Notebook: a nanobody on a helical face of a PilN domain

The surface covered by the binder is mostly helical: a run of greasy side chains with an acidic residue among them and an arginine near one end. Strand residues and a loop isoleucine add a second hydrophobic edge. The target is the PilN domain-containing protein from Thermoclostridium stercorarium, and the binder is a nanobody (VHH). No laboratory measurement informs these notes; the structures and the effects on binding are all computed predictions. Residues are counted sequentially along each chain, not by an antibody numbering scheme.

Target sequence: MKKKLSDEKYNEVRAVKAQLASITGKVSSKKAIINAIETQNVPASQILLTVQNALPSGCFLNSVNYNGKSVTIKGIAESSFIAVDYMANLGRLKIFDTVNYSLSIEESQSDVEFTLNYTLKSQGGAN

Starting nanobody: EVQLVESGGGLVQAGGSLRLSCVASGITIEDDMMAWYRQPPGNERDWVATIKEDIIVYADSVKGRFTVSRDNAKNTLYLQMNSLEPEDTATYYCWDRKNDIWGQGTLVTVSS

On the target, the helical part of the site includes S80, F81, V84, D85, M87, A88 and R92; Y101 and L103 lie in strands and I105 in a loop. In the starting binder, CDR1 M33 rests against F81, V84 and D85. CDR2 supplies T50, K52, E53, I55, V57 and Y58, with E53 salt-bridged to R92 and K52 to D85. CDR3 brings W95 onto F81, and R97 onto F81 and D85. This design is the first template; each mutant is compared with the template current at that point.

1. The first mutant combines V57->Y in CDR2 with R97->L in CDR3, and it ranks far worse than the template. In the template, V57 sits among target V84, M87, Y101 and L103, while R97 touches F81 and pairs with D85. The mutant has no reliable modelled placement, so its new contacts cannot be read. Losing the positive charge facing D85 may contribute, but the two mutations are not separated. The template is unchanged.

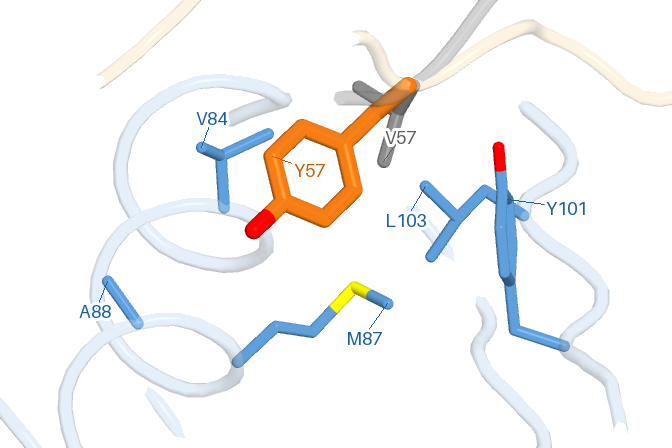
Close-up of V57->Y, with the old side chain gray, the new one orange and target residues V84, M87, A88, Y101 and L103 blue. Only one of the repeated predictions is pictured each time, with dashes for its possible hydrogen bonds; the text follows the consensus of the predictions, so the two can differ.

2. Mutation E53->Y, in CDR2, gives a poorer predicted binder. E53 both touches target R92 and forms a salt bridge with it. Y53 still lies against R92 but has no charge to offer, and the lost ion pair is the likely reason for the drop. E53 stays in the template.

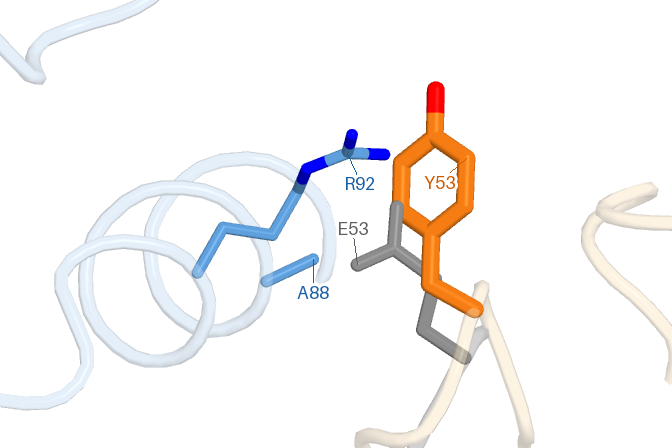
Close-up of E53->Y beside target residues A88 and R92.

3. With I56->V and Y58->H together in CDR2, the mutant ranks about level with the template. Residue 56 makes only marginal contact with target Y101 before and after. Residue 58 hydrogen-bonds to Y101 through its own backbone, which probably explains why changing its side chain costs so little. T50 loses its contact with F81, without a visible penalty. Neither mutation is carried forward.

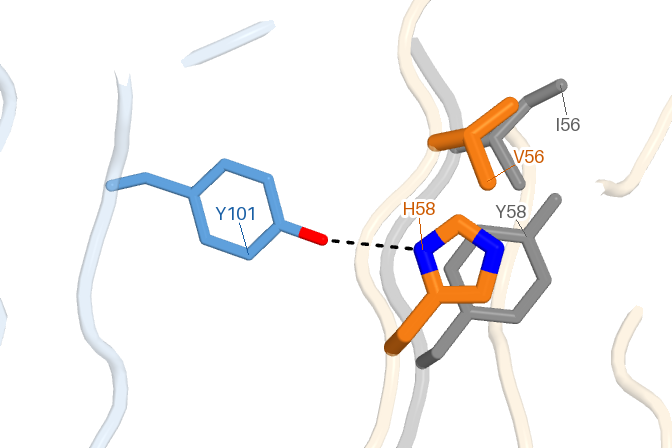
Close-up of Y58->H and I56->V near target residue Y101.

4. T50->H and I55->F, both in CDR2, make a mutant that underperforms the template in silico by a wide margin. T50 had rested on target F81 and V84, and I55 on M87 and A88. The model finds no dependable position for H50 or F55. Both new side chains are larger, so crowding is possible, but the pair cannot show which one matters. The template stands.

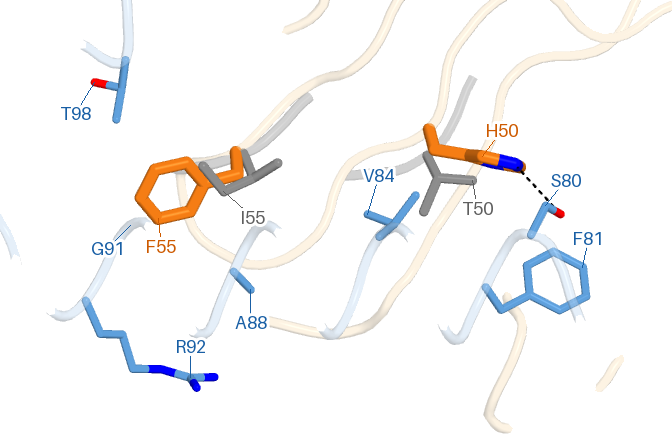
Close-up of I55->F and T50->H with target residues S80, F81, V84, A88, G91, R92 and T98.

5. Mutation M33->Q, in CDR1, outperforms the template in silico. M33 offered only nonpolar contact to target F81, V84 and D85. Q33 keeps F81 and V84, and its side chain adds hydrogen bonds to the F81 backbone and to D85. A polar, uncharged side chain plausibly serves this mixed patch better than a purely greasy one. T50 loses contact with F81, yet the balance is favorable. Q33 enters the template.

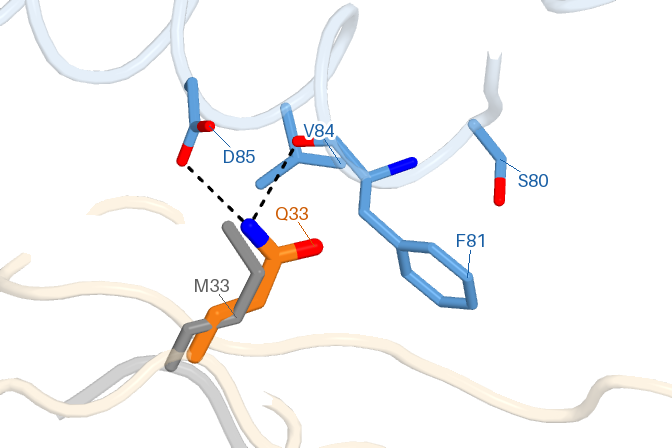
Close-up of M33->Q with target residues S80, F81, V84 and D85.

6. E30->D in CDR1 and T50->Q in CDR2 are made together, and the mutant is expected to be a stronger binder than the template. Residue 30 has no steady target contact in either form. T50 touched only V84; the Q50 side chain hydrogen-bonds to both the backbone and side chain of S80 and also lies on S80 and F81. Those new polar contacts are a plausible source of the gain, though the pair leaves the credit unassigned. Elsewhere, A35 gains F81, while V57 loses M87 and Y101, and Y58 loses its backbone hydrogen bond to Y101. Both mutations join the template.

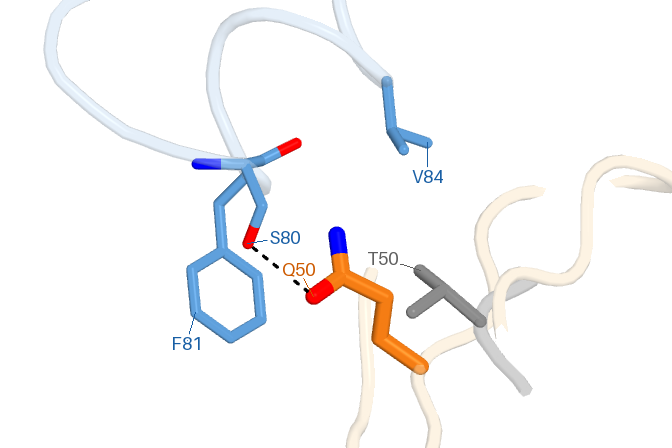
Close-up of T50->Q with target residues S80, F81 and V84.

7. Mutation K52->L, in CDR2, ranks better than the template and is carried forward. K52 had a salt bridge to target D85, but its positive charge also sat close to that of R92. L52 gives up the salt bridge and keeps its contacts with V84 and A88. Relief from like charges, plus a greasy side chain on a greasy patch, may outweigh the lost ion pair.

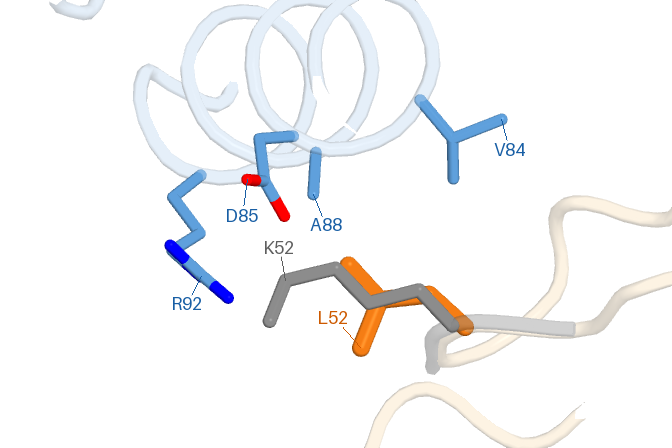
Close-up of K52->L with target residues V84, D85, A88 and R92.

8. L52->G and E53->I, neighbors in CDR2, produce a far poorer predicted binder than the template. L52 covered target V84 and A88, whereas G52 grazes V84 at most. E53 held R92 by a salt bridge; I53 has no lasting target contact. I55 also trades A88 for Y101. Lost hydrophobic cover and lost charge pairing both fit the decline, but their shares are unknown. L52 and E53 remain.

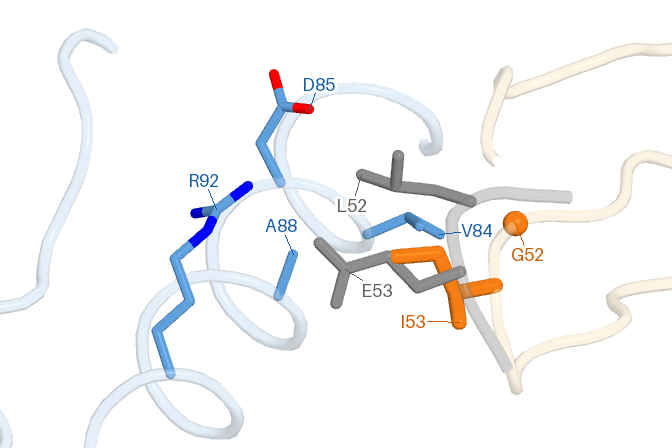
Close-up of L52->G and E53->I with target residues V84, D85, A88 and R92.

9. The CDR2 pair Q50->Y and I55->W ranks far worse than the template. The binder adopts a different modelled pose: Y50 touches target V84 and A88 instead of hydrogen-bonding to S80, and W55 moves to G91, T98 and Y118, away from the V84, M87 and A88 patch used by I55. Two bulky aromatics may not fit the original arrangement, though either one could be responsible. The template keeps Q50 and I55.

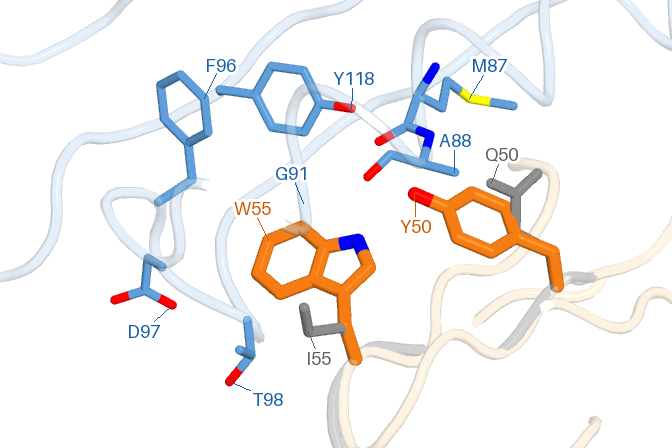
Close-up of I55->W and Q50->Y, with the old binder laid onto the new pose, near target residues M87, A88, G91, F96, D97, T98 and Y118.

10. Mutation L52->H, in CDR2, is expected to be a much weaker binder. H52 still reaches target V84 and A88, exactly the residues L52 touches, so the contact pattern alone does not explain the size of the loss. Placing a more polar ring on this nonpolar patch is one possible reason. L52 stays.

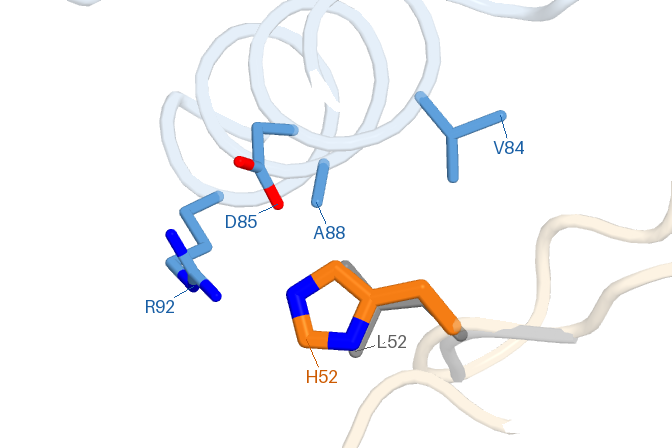
Close-up of L52->H with target residues V84, D85, A88 and R92.

11. Q50->T, a single CDR2 mutation, underperforms the template by a large margin in silico. Q50 hydrogen-bonds to the side chain and backbone of target S80 and contacts S80, F81 and V84; the shorter T50 retains only V84. Loss of reach toward S80 is the simplest inference. Nearby, A35 loses F81 and I55 loses V84 and A88, while V57 gains V84. Q50 is retained.

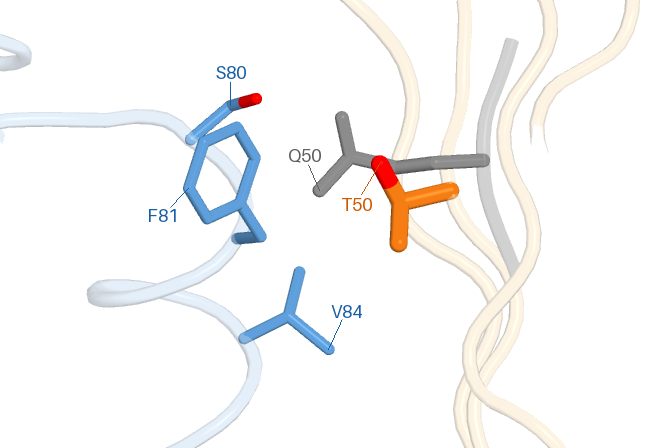
Close-up of Q50->T with target residues S80, F81 and V84.

12. I55->Y, also alone in CDR2, ranks worse than the template, though not drastically. I55 contacts target V84, M87 and A88. Y55 keeps M87 and A88, loses V84 and adds Y101. The bulkier, partly polar ring may suit this nonpolar pocket less well, even with the extra contact. I55 stays in place.

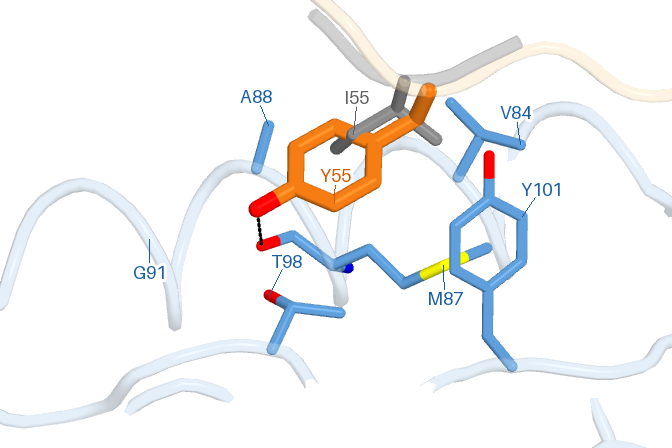
Close-up of I55->Y with target residues V84, M87, A88, G91, T98 and Y101.

13. Mutation V57->R, in CDR2, makes a far poorer predicted binder. V57 touches target L103; R57 ends up with only a glancing contact to F60 as the modelled pose shifts. Q50 loses its contact with S80 and its hydrogen bond to the S80 backbone, and framework W47 loses I105. A long, charged side chain is probably a poor match for the greasy strand edge. The template is not altered.

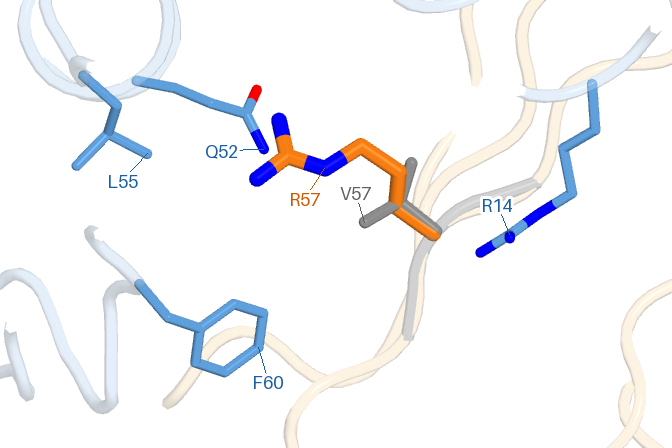
Close-up of V57->R, with the old binder laid onto the new pose, near target residues R14, Q52, L55 and F60.

14. L52->Y and I55->W, together in CDR2, rank far below the template. The aliphatic pair had covered target V84 and A88, with I55 also reaching M87. Neither aromatic replacement has a trustworthy modelled position. Excess bulk is a reasonable suspicion, but the contacts cannot confirm it or divide the blame. L52 and I55 both remain.

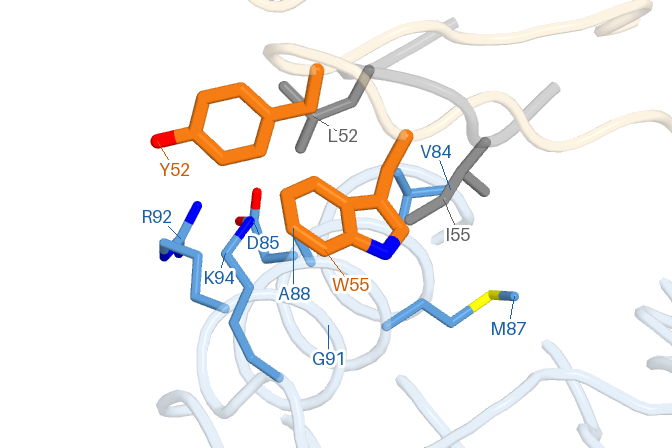
Close-up of I55->W and L52->Y with target residues V84, D85, M87, A88, G91, R92 and K94.

15. Mutation R97->F, in CDR3, is predicted to be a much weaker binder than the template. F97 preserves contact with target F81 but cannot form the salt bridge that R97 makes with D85. Since the greasy contact survives, the missing charge pairing is the likeliest cause. R97 is kept.

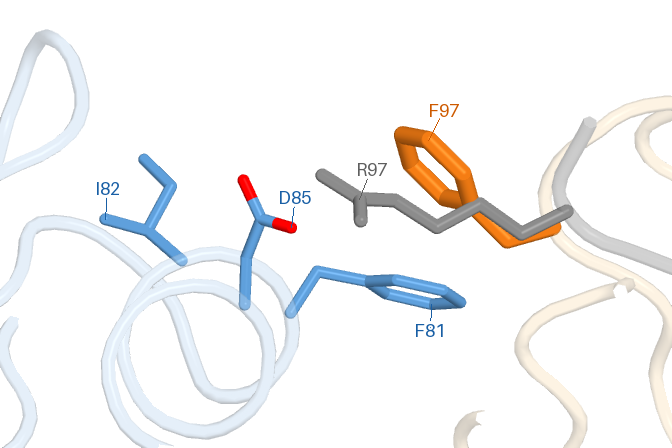
Close-up of R97->F with target residues F81, I82 and D85.

16. E53->D in CDR2 and R97->L in CDR3 give a mutant that ranks far worse. D53 preserves the salt bridge to target R92. L97 still touches F81 but loses the salt bridge to D85, and the backbone hydrogen bond from I56 to Y101 disappears too. The lost positive charge at 97 may weigh heavily, although the shorter acid at 53 is not cleared by this pair. Neither mutation enters the template.

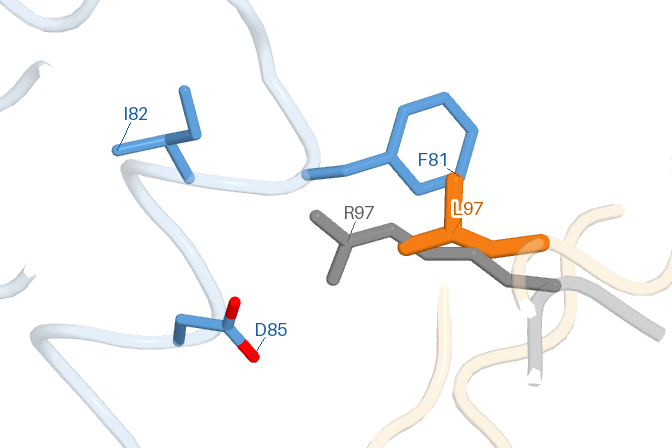
Close-up of R97->L with target residues F81, I82 and D85.

17. Q50->L, made alone in CDR2, proves a far poorer predicted binder than the template. L50 still contacts target S80, F81 and V84, but both hydrogen bonds to S80 are gone. W47 also loses I105, and I55 loses V84. With similar size and a similar footprint, the missing polarity is the most plausible explanation. Q50 remains.

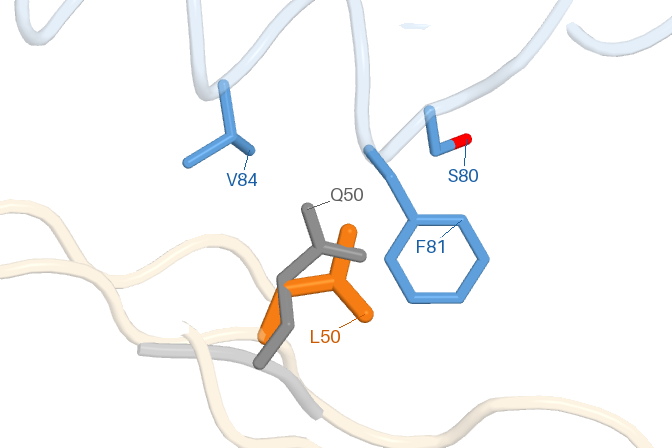
Close-up of Q50->L with target residues S80, F81 and V84.

18. The last mutant joins Q33->M in CDR1 to Q50->T in CDR2, returning both positions to their starting residues, and it ranks far worse than the template. Q33 had hydrogen-bonded to target D85 and the F81 backbone, and Q50 to S80. Neither replacement is placed with confidence. Losing polar partners at both positions fits the result, but their contributions cannot be split here.

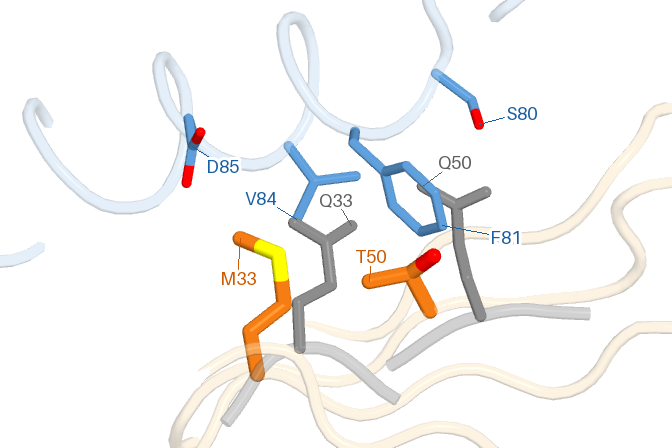
Close-up of Q33->M and Q50->T with target residues S80, F81, V84 and D85.

The best design is therefore the template left by mutant 7, carrying E30->D, M33->Q, T50->Q and K52->L. It ranks far better than the starting nanobody, and its predicted interface is confident.

Final nanobody: EVQLVESGGGLVQAGGSLRLSCVASGITIDDDQMAWYRQPPGNERDWVAQILEDIIVYADSVKGRFTVSRDNAKNTLYLQMNSLEPEDTATYYCWDRKNDIWGQGTLVTVSS

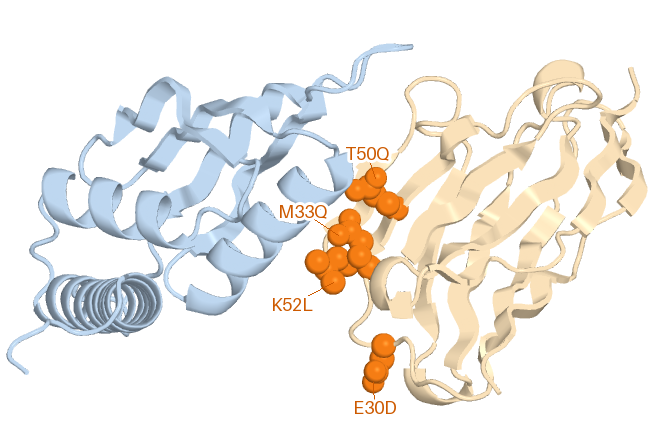
The whole final complex, with the target pale blue, the binder pale orange and the side chains that differ from the start shown as orange spheres.

What this target wants, according to the predictions, is a greasy CDR2 surface framed by well-placed polar and charged groups. Position 50 favors Q: it reaches S80 and hydrogen-bonds there, while T and L each fare far worse alone. Position 33 favors Q over M, combining contact on F81 and V84 with hydrogen bonds to D85 and the F81 backbone.

Position 52 favors L over V84 and A88; K and H are poorer there, and G and Y fail only in pairs, so their own effects are uncertain. Position 55 favors I over Y. F and W appear only in losing pairs, which advises caution with large aromatics rather than proving them unsuitable. Position 57 favors a small hydrophobic V near L103 and disfavors R; Y was tried only in a pair.

At the charged ends, E53 suits R92 and loses ground when replaced by Y, while D remains unresolved. R97 suits D85: F keeps the F81 contact yet ranks far worse, and L falls far behind in both of its pairs. W95, A35 and Y37 also rest on F81, and W47 on I105, but none of these was varied. Positions 56 and 58 tolerated V and H together in the original template, and the value of D30 remains open. The predictions favor keeping the two salt bridges and the S80 hydrogen bonds, and avoiding polar or oversized side chains on the greasy center.